Interviewer: The target is a Cas6 C-terminal domain-containing CRISPR-associated protein from Oscillospiraceae.

Target sequence: MKNINYLCLKFTLGILHDCQLPGKKVSTLTGAMLSKFKKLYCINRNNSVCCMECKIRDICMIFEMMGEKFDKNAPIAMQSDVFPRFIINCRDGRTIFKENDTLEFELIIFDNLTELFIQYIYVFETIGQSGLGPEKARYELLSVSDGKGNIIYKNTLLTGNAPVSDIREYISSRLDYCLNNRKNISRMTLLSSVMLNSDCKNGNKKVFFFSAEAFSYSIRERLSRLNVLEKEDEEKLNELLSDKRIINGINMKLTKIDYYIQNEQKTVTFPRFKGYIVFDIERINSYLDYFFACEKLCIGQNILLGFGRYVMG

Starting minibinder: YSHMSREEKEERIAYLDFQVDKKVPQLRVAMAKRRASGGRDKAAHARVEDLSEQMNEIIEEMAEIRAQL

Co-folded model of the target and the binder:
Amino acid sequence: MKNINYLCLKFTLGILHDCQLPGKKVSTLTGAMLSKFKKLYCINRNNSVCCMECKIRDICMIFEMMGEKFDKNAPIAMQSDVFPRFIINCRDGRTIFKENDTLEFELIIFDNLTELFIQYIYVFETIGQSGLGPEKARYELLSVSDGKGNIIYKNTLLTGNAPVSDIREYISSRLDYCLNNRKNISRMTLLSSVMLNSDCKNGNKKVFFFSAEAFSYSIRERLSRLNVLEKEDEEKLNELLSDKRIINGINMKLTKIDYYIQNEQKTVTFPRFKGYIVFDIERINSYLDYFFACEKLCIGQNILLGFGRYVMG
Amino acid sequence: YSHMSREEKEERIAYLDFQVDKKVPQLRVAMAKRRASGGRDKAAHARVEDLSEQMNEIIEEMAEIRAQL
Repeated sequence: MKNINYLCLKFTLGILHDCQLPGKKVSTLTGAMLSKFKKLYCINRNNSVCCMECKIRDICMIFEMMGEKFDKNAPIAMQSDVFPRFIINCRDGRTIFKENDTLEFELIIFDNLTELFIQYIYVFETIGQSGLGPEKARYELLSVSDGKGNIIYKNTLLTGNAPVSDIREYISSRLDYCLNNRKNISRMTLLSSVMLNSDCKNGNKKVFFFSAEAFSYSIRERLSRLNVLEKEDEEKLNELLSDKRIINGINMKLTKIDYYIQNEQKTVTFPRFKGYIVFDIERINSYLDYFFACEKLCIGQNILLGFGRYVMG
Repeated sequence: YSHMSREEKEERIAYLDFQVDKKVPQLRVAMAKRRASGGRDKAAHARVEDLSEQMNEIIEEMAEIRAQL
């Protein structure tokens, strides 16, 4: 597998007044971010010209983030098949905030977008001035730190560099940990809702099933869209896709969760799966590198809403 | 633009489109400078924002004129 550069950034927001925010914040943060990027950089922000027809498509940071399946004129909730070059994660479920409360979230950016991490910092700083969520809660960007906790932005000043990581080093670290501790990896724990692609041939999808084929397809599709699969990887993932018996068990509870989408100023309801999937160790052991890669990248549909996050254990 | 003939409107649109095209190389240079500095070149960053706004304003005028054709 080719390298995927990535950069983990942790944002710390200082809430400036008593307010409410949605309990699930990733779709709100994503919508606010995309709206601000569009306002600052889209030359077609007030018309229906699509990104594929844009005069500056080849140099557009928005197009680089979102890719060719992105439709800037459609709701994010209707664009379940966009595979972004970023991931936003927020574990804070609070809905009631007071002045001086803090809110943290993580942004992971991939590929050449790591060279422009400062633009993301500036965008989230400006979102605090215009407001976040349905109540337009104002905040101050207090700091940004890297994946090791080093401060790289504080008090409106850049104070350090952001170290770019290699996904292959992450994979090797995960594999080495398993070998050194004699740990067999067979459990996928879901950290967010997961909606899997079923090869999408039949139109109106029932997107909440966990077949072996759907998982293998979702892993392959995510990596394929990043153009990091070599011939050997394609052969291995095709072998994995043909194996219908990689899942030994599923332990899941289904709930319903509301997601506020800021750039559309509306709330949508989706299923949320809580639990884990147990795989057959012997059937997946040769493919763990792809499973570990997708811990960072997420899988399946609605990644823009925060879906598809898991950890192997 | 209601006072302009259809022909005058089409000529204005073509002129504005040419102005947008002239700005694309300038934006490309500013974006390259910004990326080469890792986003730290504040002048390049400001130039990118300024050019993007100028291009959007021109494109909005073109759209307003087209709506009256």

How does this binder sit?

Designer: It lays two helices against the target. On the first, D17, D21, R28 and R35 form salt bridges with target K55, D58, E64 and E115, while V24, L27 and M31 cover target I56 and I59. The second runs along target Y41, I43, R45 and N46. All structures and outcomes here come from computed predictions, not measurements.

Interviewer: What does E60->T do on the second helix?

Designer: It brings a large predicted gain, and this mutant becomes the running best. The glutamate hydrogen-bonds to target N46. Threonine only grazes that residue, which now bonds to binder N56. A shorter, uncharged side chain may let this target loop settle more comfortably.

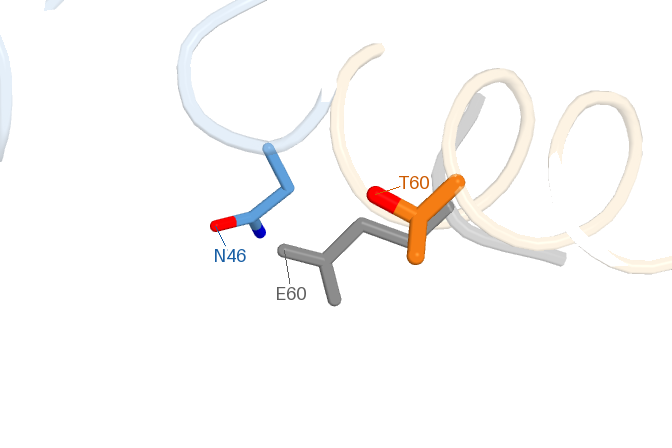
E60->T beside target N46, with the old side chain gray, the new one orange and target residues blue. Each close-up shows one of several predicted models, with close polar atoms joined by dashes; the description keeps to bonds found in a majority of the models.

Interviewer: And S52->L, in the same helix?

Designer: The prediction is essentially unchanged, so serine stays. Leucine keeps the contact with target Y41 and adds target I43, but binder V48 and E49 lose touch with Y41. Those changes may cancel.

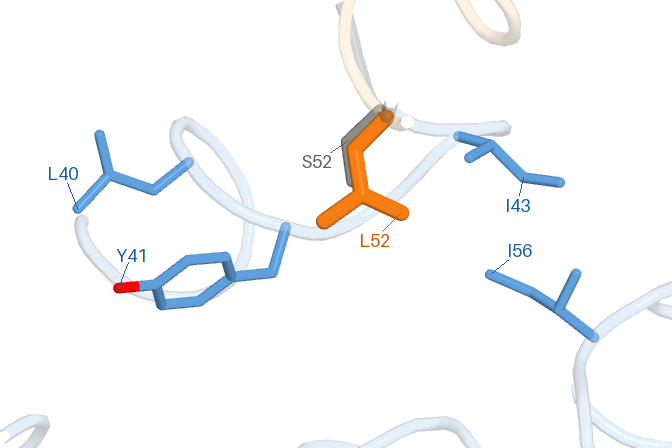
S52->L with target L40, Y41, I43 and I56.

Interviewer: What about R40->K, in the binder's loop?

Designer: It comes out level, and arginine remains. Both long, positively charged side chains rest against target I118 and L158. A new hydrogen bond from binder G39's backbone to target Q119 brings no evident benefit.

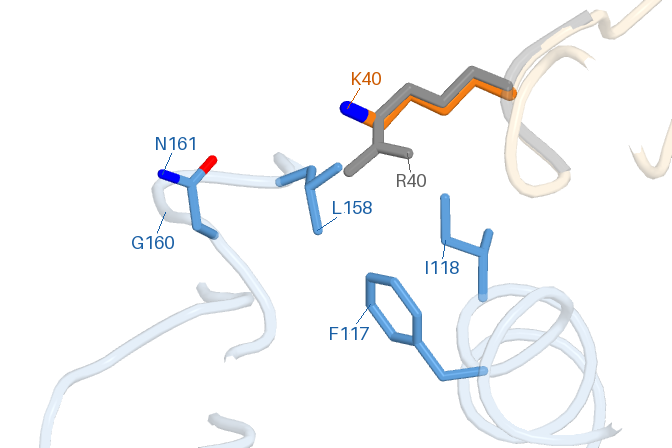
R40->K near target I118 and L158.

Interviewer: How does E49->L + I59->N fare?

Designer: The modelled interface improves, and both second-helix mutations join T60 in the running best. Leucine extends the glutamate's contact with target Y41 to neighbouring L40, plausibly suiting that hydrophobic patch. Asparagine trades nonpolar contact with target I43 for hydrogen bonds to its backbone and to target N44. Binder H45 also switches its hydrogen bond from target Q119 to Y41. Since the mutations arrive together, neither can take the credit alone.

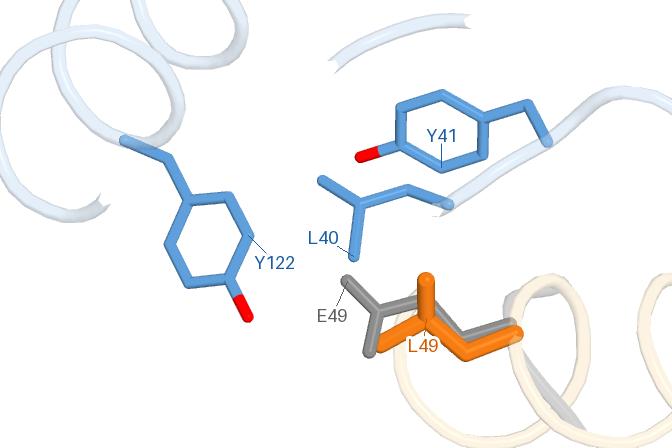
E49->L with target L40, Y41 and Y122.

Interviewer: What happens with S52->Y?

Designer: This mutant is predicted to bind far worse and is dropped. Tyrosine reaches beyond serine's partner, target Y41, to I43 and I56. Meanwhile binder H45 loses its hydrogen bond to Y41, binder V48 loses contact with that ring, and binder R34 loses its bond to target Q119. Given that leucine is tolerated, the likely problem is a bulky, rigid ring crowding the interface.

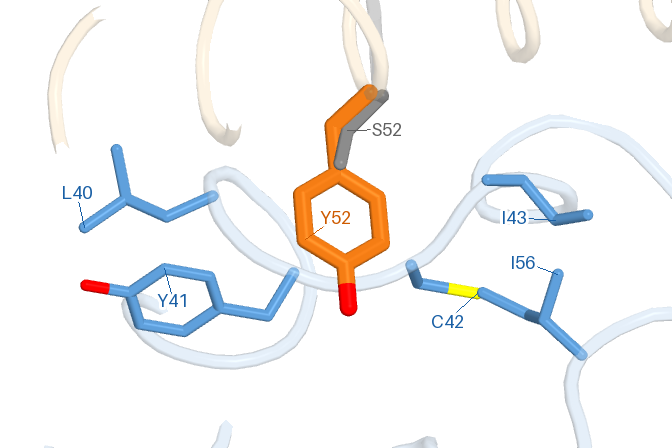
S52->Y among target Y41, I43 and I56.

Interviewer: On the first helix, what comes of L27->I + R34->T?

Designer: Neither a predicted gain nor a loss, so the running best stands. Isoleucine keeps leucine's hydrophobic contact with target I56 and adds I59. The short threonine gives up arginine's hydrogen bond to target Q119. Either that bond matters little or other changes compensate.

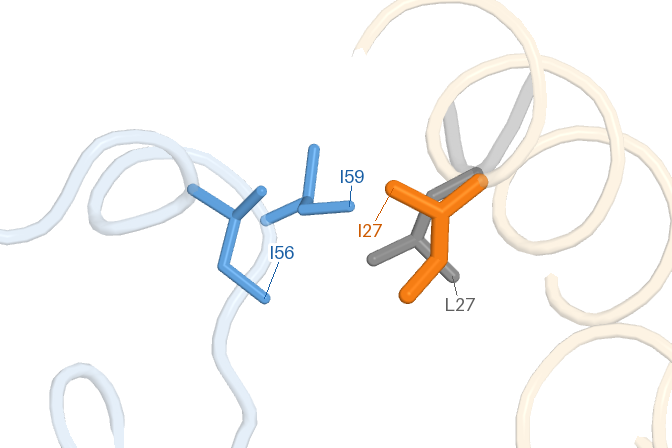
L27->I beside target I56 and I59.

Interviewer: And F18->E + S52->T?

Designer: The modelled interface holds steady, and neither is kept. Binder position 18, on the first helix, has no consistent target contact with either side chain. Threonine at 52 touches target C42 and I43 as well as Y41, suggesting room for an extra methyl group.

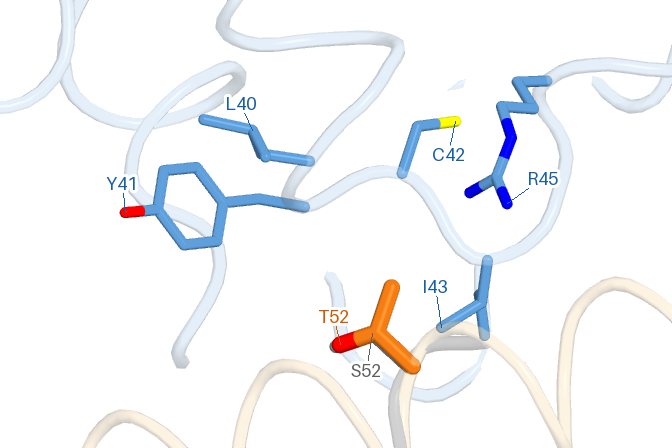
S52->T with target Y41, C42 and I43.

Interviewer: What does R35->M + L49->V give?

Designer: Much the same predicted binding, so R35 and L49 stay. Methionine lies against target E115 and L116 but cannot make arginine's salt bridges to E64 and E115. The smaller valine retains target L40 and loses Y41. The contacts don't explain why these losses are tolerated.

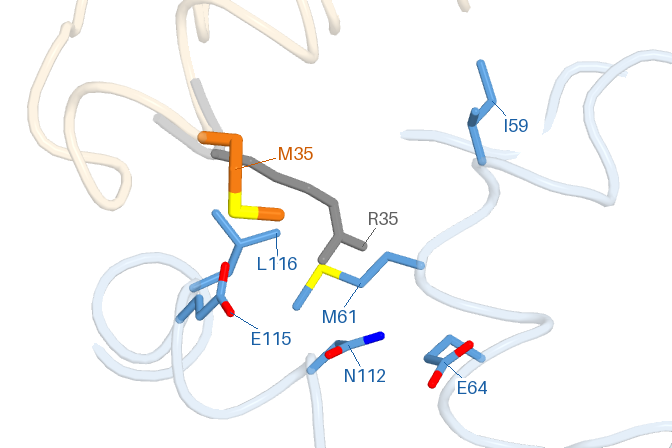
R35->M near target E64, E115 and L116.

Interviewer: How about G39->W + V48->S?

Designer: The prediction hardly moves, and the pair is set aside. In the binder's loop, glycine only skims the target, whereas tryptophan meets target L116 and hydrogen-bonds to the E115 backbone. On the second helix, serine largely gives up valine's contact with target Y41. Binder R35 also loses its bridge to target E64, so additions and losses may balance.

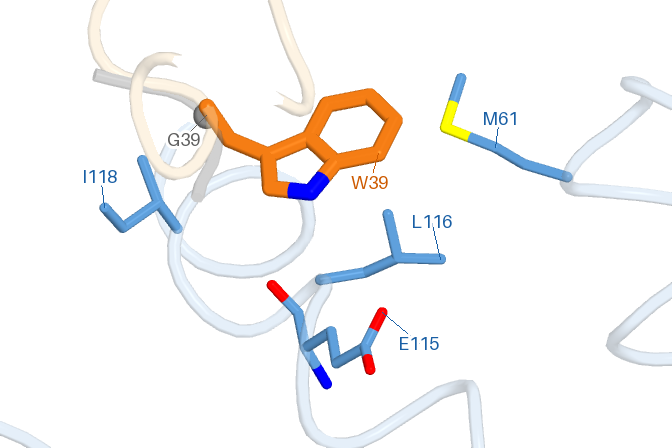
G39->W with target E115, L116 and I118.

Interviewer: What is the effect of R34->V + N56->R?

Designer: This mutant is predicted to bind about as well, leaving the running best in place. Valine loses the hydrogen bond to target Q119. Arginine at 56 bonds to the backbone of target K39 and C42, where asparagine bonds to that of R45. Binder E53's salt bridge to R45 disappears, perhaps because another positive charge is now close by.

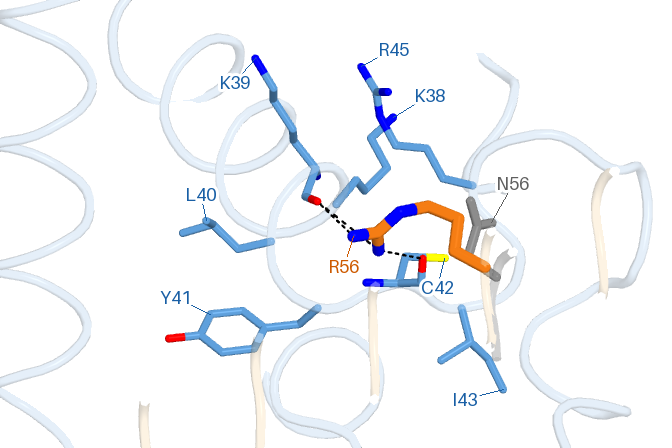
N56->R among target K39, C42, I43 and R45.

Interviewer: And G38->L + H45->M?

Designer: No appreciable change is predicted, and neither carries forward. Leucine gives the binder's loop a contact with target E115, which glycine scarcely reaches. On the second helix, methionine lacks histidine's hydrogen bond to target Y41 but sits against Q119 and Y122, so close fit may substitute for polar bonding.

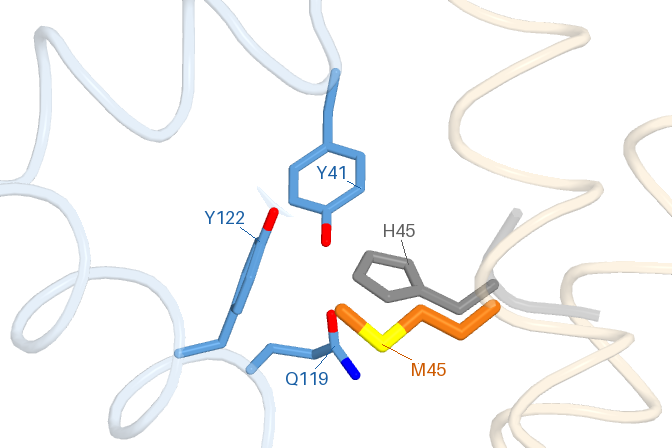
H45->M with target Y41, Q119 and Y122.

Interviewer: What about D21->Q, on the first helix?

Designer: The modelled interface is comparable, so aspartate stays. Neutral glutamine still touches target K55 but forms no salt bridge. That bridge seems dispensable, possibly because binder D17 also pairs with K55.

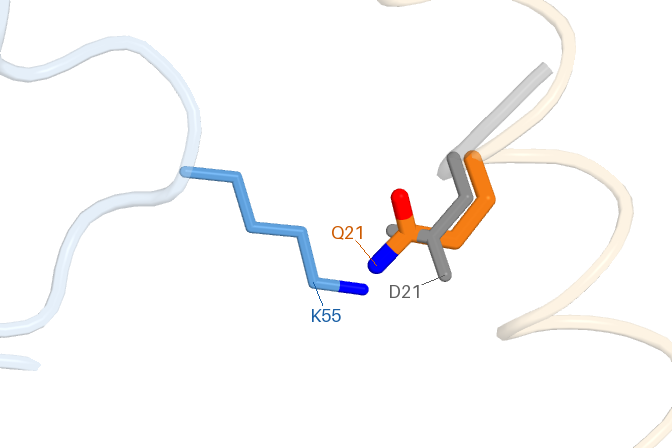
D21->Q beside target K55.

Interviewer: How does R34->Y + E53->G compare?

Designer: It ties with the running best in the predictions and isn't adopted. Tyrosine leans on target L116, where arginine bonds to target Q119. Glycine removes the second helix's salt bridge to target R45. Neither polar link appears essential in this combination.

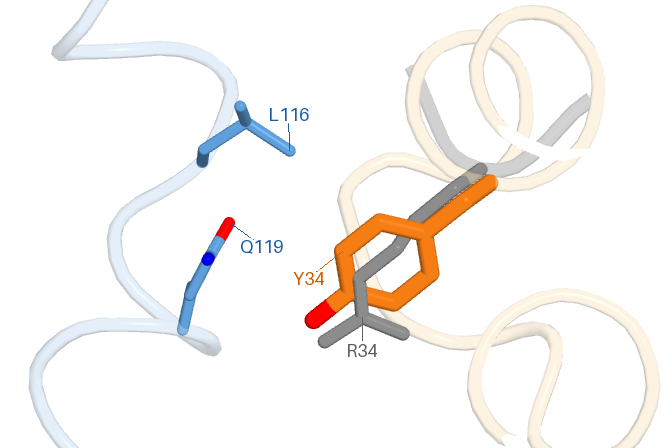
R34->Y near target L116 and Q119.

Interviewer: And E53->R + N56->D?

Designer: Predicted binding stays about the same, so both are left out. Arginine at 53 forfeits the bridge to the like-charged target R45. Aspartate keeps asparagine's bond to the R45 backbone and adds bonds to the backbone and side chain of target N46, which may offset that loss.

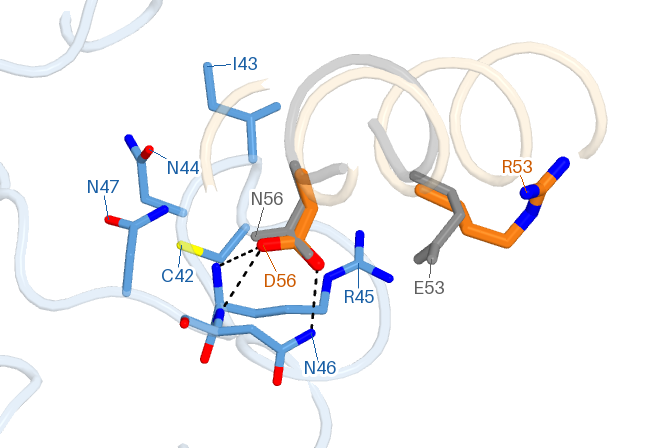
E53->R + N56->D with target I43, R45 and N46.

Interviewer: Which design ranks best overall?

Designer: The one carrying E49->L + I59->N + E60->T. It is predicted to bind far better than the start, with a confidently modelled interface.

Its sequence: YSHMSREEKEERIAYLDFQVDKKVPQLRVAMAKRRASGGRDKAAHARVLDLSEQMNEINTEMAEIRAQL

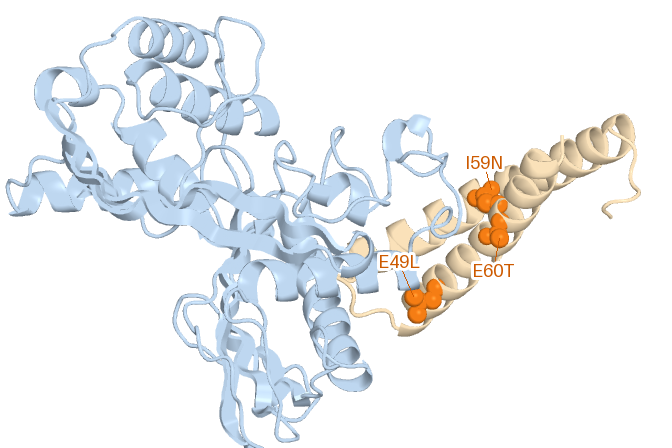
The whole final complex, with the target pale blue, the binder pale orange and the side chains of E49->L + I59->N + E60->T as orange spheres.

Interviewer: So what does this target want from a binder?

Designer: The predictions favor compact polar side chains facing the target loop from I43 to N46: binder T60 most clearly, and N59 when paired with hydrophobic L49 against target L40 and Y41. On the first helix, nonpolar V24, L27 and M31 cover target I56 and I59, flanked by acidic residues facing target K55 and arginines facing target D58, E64 and E115, though much of that face is untested. Binder positions 21, 34, 35 and 53 tolerate losing their polar links, mostly alongside other mutations. Extra contacts alone promise no predicted gain, and at binder position 52, beside target Y41, the predictions favor a small or medium side chain and avoiding a bulky ring like tyrosine's.